# Substitutions in a minibinder against Paraburkholderia lysozyme

The target is lysozyme from Paraburkholderia.

Target sequence: MAADTPRANDAMKMSAEGYAALRINEGVVMHYYNDAPVNGNCTWGVGTLAHLGPCTPGELQRAVLPEQVNAILTARVHDAERLVRATVTEHPLTQAQFDAAVSFAYNSTNRNTRETLDPANRGDMAGVAQHVSLNVMVTPRDRRGRPIGPPRRSRGLANRRVRESAPFRMQRP

Starting binder: MSKVDKALERFLEVFKDNPEGREIFREHVKNESSDVVIDSLVKFKAKVDGGIEKFDDEDELEELYDALIDALEERAK

Computed backbone of the complex, before any changes:
Amino acid sequence: MAADTPRANDAMKMSAEGYAALRINEGVVMHYYNDAPVNGNCTWGVGTLAHLGPCTPGELQRAVLPEQVNAILTARVHDAERLVRATVTEHPLTQAQFDAAVSFAYNSTNRNTRETLDPANRGDMAGVAQHVSLNVMVTPRDRRGRPIGPPRRSRGLANRRVRESAPFRMQRP
Amino acid sequence: MSKVDKALERFLEVFKDNPEGREIFREHVKNESSDVVIDSLVKFKAKVDGGIEKFDDEDELEELYDALIDALEERAK
């Protein structure tokens, strides 16, 4: 592939409908908070890490403006869009498929996203749907991050994956 | 410099653009037990693994995280 060859989805952007769905899925917090009572990290907005370790008292009293939340959400969506465009290079996505892929990329590691979306390059949208649908497991972990039991299905994650996989089950150009 | 200090400084290079945050975490590591600090790191790793926090070189971050966790575990002995 030549470095200057256009990729199939380079012109795609998340739709307004896609942004609205993502806002619902991610929740919005208009203040700084510790993401755990004692041992958390300072967090704000849409789960954005401010820094490791607890918030300062000043941070806990700081209001987060709507435009700050919108800016970080938009920046994170742009990062997810870039990853989707860079991953699915050989086959066009519908708008609904692109929105869903971005929503998945927003909520997953870059490595997992690349592996999950790769079948789309061959037109295998059913394969993408299957991979997305299977990404519903969380492994319970102790305080040191070690597994303490088998992976368990998360109901909340599964519900999100049903929505994100649906556009890939539809056979449209 | 302790093993924890060395591992911490390597790890904090990921956050070089946030000097206030780096200092806050340095004090956290200095002033709290290893168990408390490890809990903070586990929560951070969960955000990375869940895709909320993203980094260009995830394998390097994994190495830096593991080294810091190992050093903190050794400090707890």

All structures and outcomes here are computed predictions for the binding interface, not measurements.

## S40N

With S40N, binding is predicted to rise. The serine hydrogen-bonds to target N39 and N41 through contacts that all involve backbone atoms. The longer amide also reaches their side chains, which plausibly explains the gain. This candidate becomes the current lead.

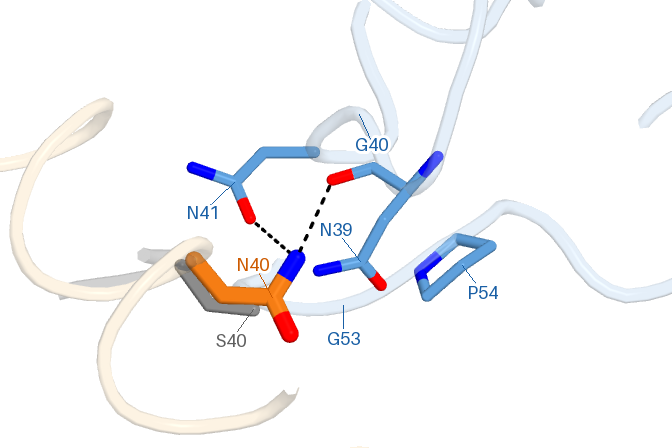
S40N near target N39, G40 and N41, with the old side chain gray, the new one orange and target residues blue. Dashes in these pictures mark polar contacts in a single prediction; some don't hold up in repeat predictions, and the text doesn't count them.

## F25A/K54G/E73R

The predicted effect of F25A/K54G/E73R is to weaken binding greatly. No reliable pose emerges. In the current lead, F25 rests against target L52, K54 hydrogen-bonds to the backbone of target A105 and S108, and E73 pairs with target R144. Losing any of these could contribute.

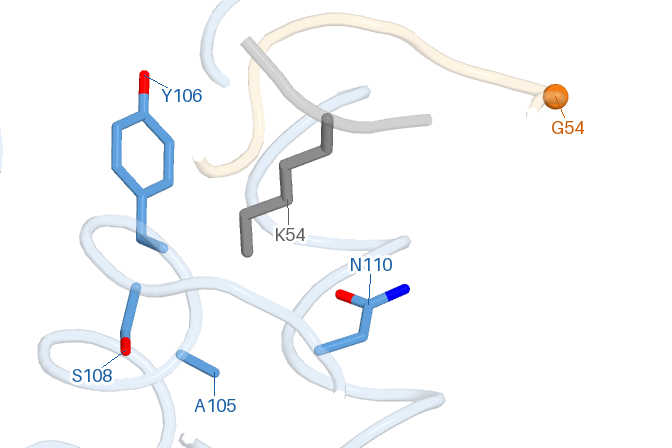
K54G overlaid on the earlier pose, near target A105, S108 and N110.

## L41K/D49V/I69V

If the binder takes on L41K/D49V/I69V, engagement is expected to be severely impaired. The binder's placement becomes uncertain. Valine cannot keep the salt bridge from D49 to target R141, while L41K puts a charge near hydrophobic target L52. I69 only grazes the target in the current lead. The effects cannot be separated.

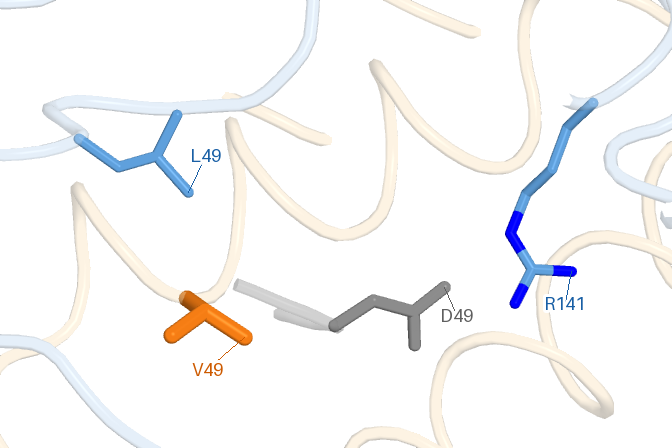
D49V overlaid on the earlier pose, near target L49 and R141.

## F11I/G51N/Y65F

Adding F11I/G51N/Y65F should make modelled binding much weaker. Without a dependable pose, explanations are tentative: isoleucine may cover target L52 less well than F11 does, and asparagine may crowd target Y106 through T109, which G51 just brushes. Y65F also removes a hydroxyl near target R144.

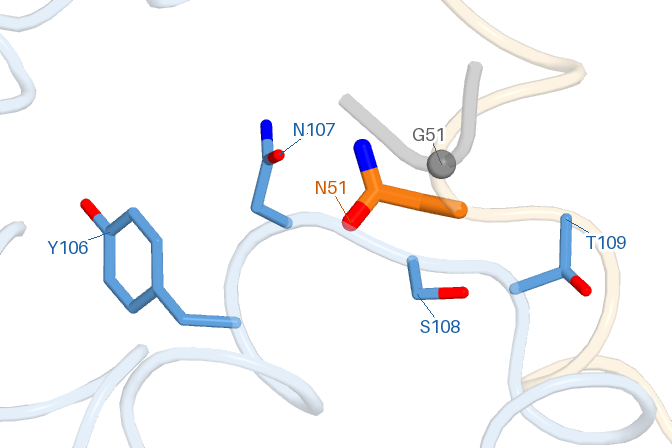
G51N overlaid on the earlier pose, beside target Y106 through T109.

## F15L/F44R/D49E/I69V

Compared with the current lead, F15L/F44R/D49E/I69V is predicted to reduce affinity sharply. Binder L15 gives up most of the phenylalanine's contact with target L49 and L52, and R44 sets a charged side chain against those leucines, probably a poor match. Binder E49 loses the salt bridge to target R141 despite keeping its charge, although V69 gains packing against target R144.

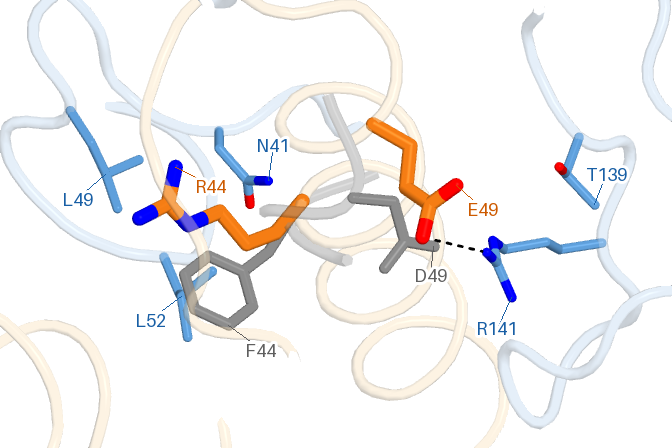
F44R/D49E with target L49, L52 and R141.

## H28M/N40K/K45F/E53S

Given H28M/N40K/K45F/E53S, predicted binding drops steeply. The complex cannot be modelled with confidence. Possible causes include losing the amide that bonds to target N39 and N41, the ring against target G53 and P54, and the acid paired with target R76. Binder K45 has no consistent contact to lose.

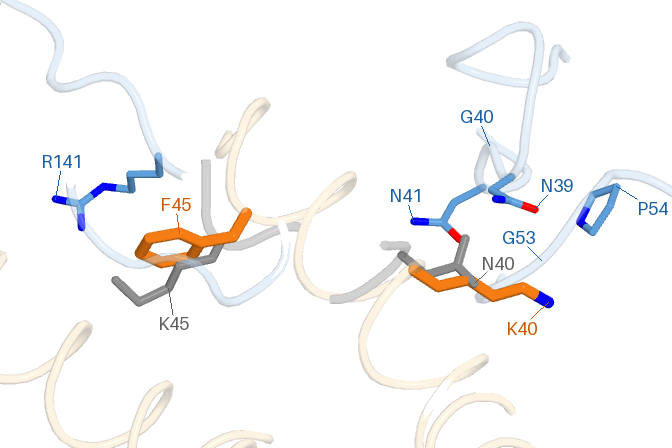
N40K/K45F with target N39, N41 and R141.

## H28F/I38M/G50A/D70I

The computed effect of H28F/I38M/G50A/D70I is to strengthen binding. Binder F28 keeps the contact with target G53 and P54, M38 keeps that with target R143, and A50 remains peripheral. Unlike the aspartate, I70 lies against target R144. Added nonpolar packing may help, though no substitution is isolated. All four carry forward into the current lead.

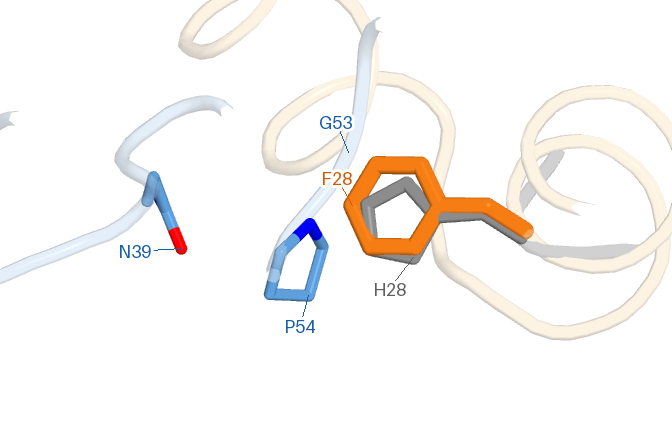
H28F with target N39, G53 and P54.

## E73R

If the binder takes on E73R alone, predicted engagement is badly impaired. The salt bridge to target R144 disappears, and binder M38, D39 and Y65 lose contacts with target R143. A positive charge probably repels this arginine-rich loop.

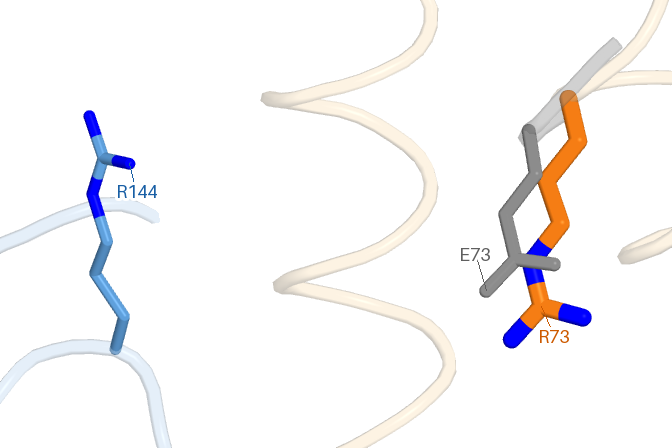
E73R with target R144.

## D35V

Adding D35V is expected to make binding weaker. In the current lead, binder D35 forms a salt bridge with target R143, whereas valine finds no lasting contact. Binder D39 also loses its bridge to that arginine. The loop again appears to favor an acidic partner.

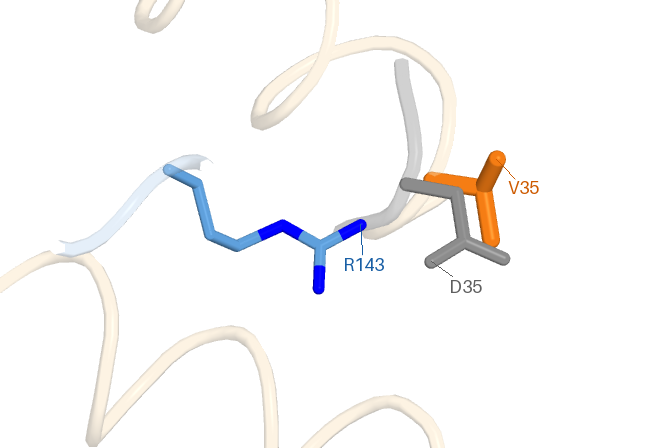
D35V with target R143.

## K45R

Compared with the current lead, K45R is predicted to roughly preserve affinity. Lysine makes no stable contact, and arginine only skims target R144 and G145. The bridge from binder D39 to target R143 is lost here too, suggesting that it matters little. The candidate is not retained.

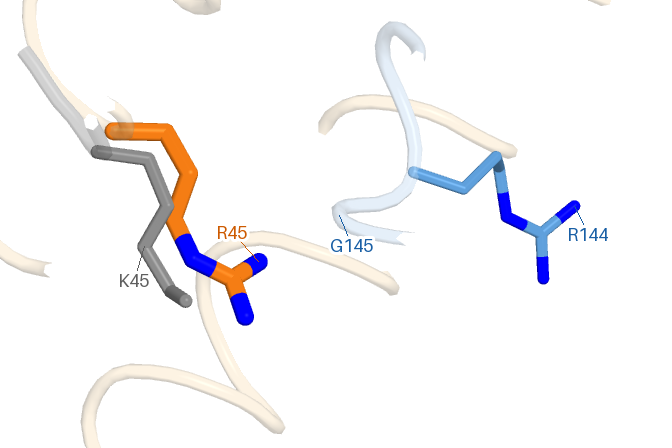
K45R with target R144 and G145.

## K45R/L64A/D66E

Given K45R/L64A/D66E, computed binding stays about level. None of the original residues holds a target contact. Binder R45 now hydrogen-bonds to the backbone of target R144 and E66 pairs with target R146, while A64 stays unengaged. The contacts do not explain the lack of gain, and the current lead stands.

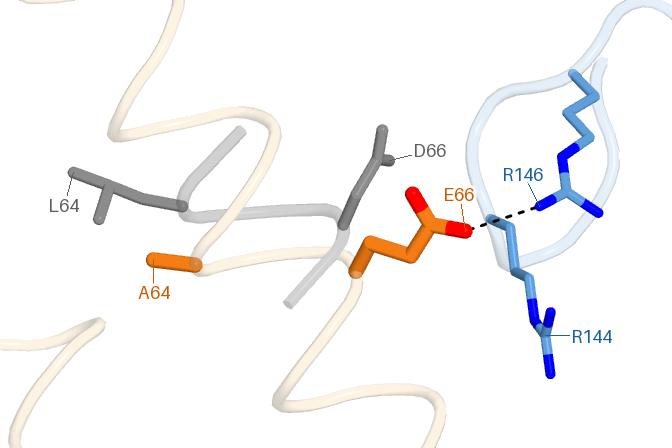
L64A/D66E with target R144 and R146.

## K43D/A50I/Y65I/I69A

The modelled effect of K43D/A50I/Y65I/I69A is to weaken binding. Binder K43 lies along target A36 and N39 and bonds to the backbone of target V38. The shorter aspartate hardly reaches this loop and may repel target D35. Binder positions 65 and 69 lose their hold on target R143. New packing between I50 and target V138 apparently does not compensate.

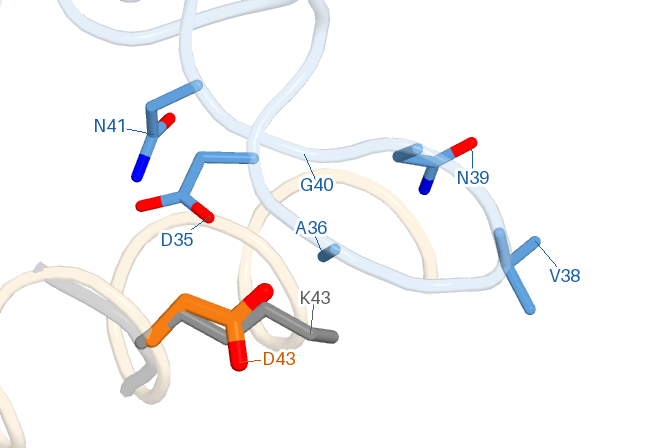
K43D with target D35, A36, V38 and N39.

## V14F/K45R/D66E

If the binder takes on V14F/K45R/D66E, engagement is predicted to be enhanced. Binder E66 gains packing against target R144 and a salt bridge to target R146, D49 pairs with target R141, and R45 only grazes the loop.

Both salt bridges also appear in the neutral K45R/L64A/D66E candidate, so they cannot alone explain the gain. Adding F14 or retaining L64 may support the binder's fold, since neither contacts the target steadily. This candidate becomes the current lead.

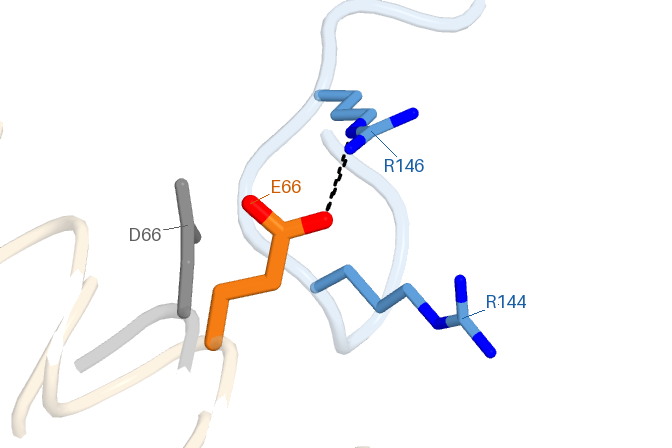
D66E with target R144 and R146.

## I24M

Adding I24M should leave predicted binding about the same. Isoleucine contacts target H51 and T56, while methionine keeps only H51. The position seems to tolerate either hydrophobic side chain, and the current lead keeps I24.

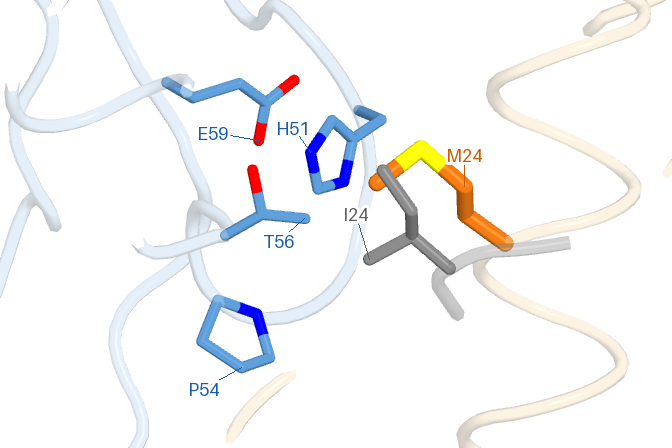
I24M with target H51, P54, T56 and E59.

## G21A/K43Y/K54P

Compared with the current lead, G21A/K43Y/K54P is predicted to reduce affinity greatly. The binder docks differently, with position 43 leaving target A36, V38 and N39 for target M137. Proline loses the hydrogen bonds from K54 to target A105, S108 and N110, and position 21 loses a glancing contact with target H51.

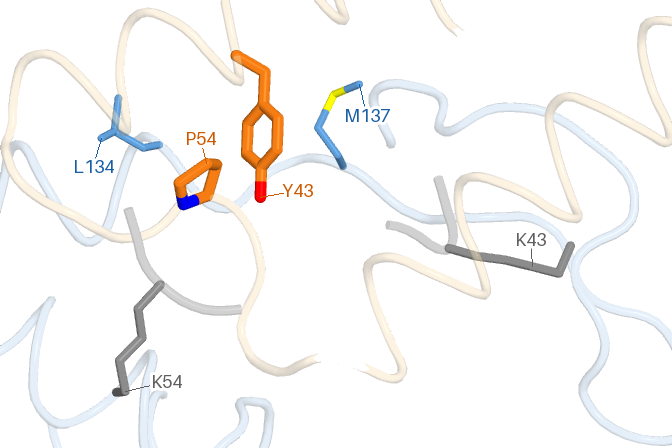
K43Y/K54P with target L134 and M137, with the old binder overlaid on the new pose.

## K54P

Given K54P alone, predicted binding drops sharply. No trustworthy pose remains. Proline cannot donate the lysine's hydrogen bonds and may also distort the binder's loop. The first explanation also fits the earlier candidate containing K54G.

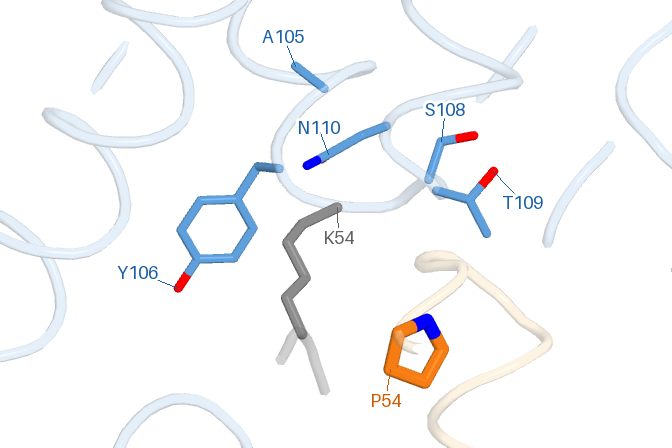
K54P overlaid on the earlier pose, near target A105, S108 and N110.

## V14F/H28F/I38M/S40N/K45R/G50A/D66E/D70I

The best design combines these substitutions. Its interface is confidently modelled, and it is predicted to bind far better than the starting binder.

Final binder: MSKVDKALERFLEFFKDNPEGREIFREFVKNESSDVVMDNLVKFRAKVDAGIEKFDDEDELEELYEALIIALEERAK

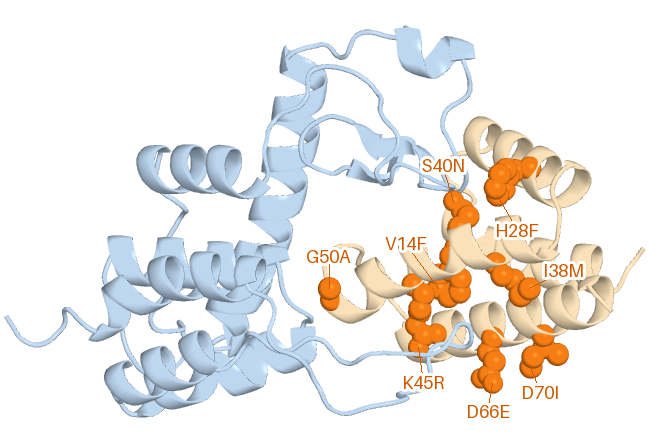
The final complex, with the target pale blue, the binder pale orange and substituted side chains as orange spheres.

The predictions favor acidic side chains at binder positions 35, 49, 66 and 73, facing target R143, R141, R146 and R144 respectively. Single substitutions support this at 35 and especially 73. Binder M38, Y65, I69 and I70 add packing along the same arginine-rich loop.

They also favor an amide at binder position 40 for target N39 and N41, and lysine at 54 for target A105, S108 and N110. Combined substitutions suggest keeping binder K43 and aromatic rings at 11, 15, 25, 28 and 44, which cover the target from L49 to P54. Binder position 24 accepts isoleucine or methionine, and 45 accepts lysine or arginine.

The substitutions most clearly disfavored are E73R, K54P and, less severely, D35V. With less certainty, the predictions also argue against placing charged or smaller side chains on target L49 and L52.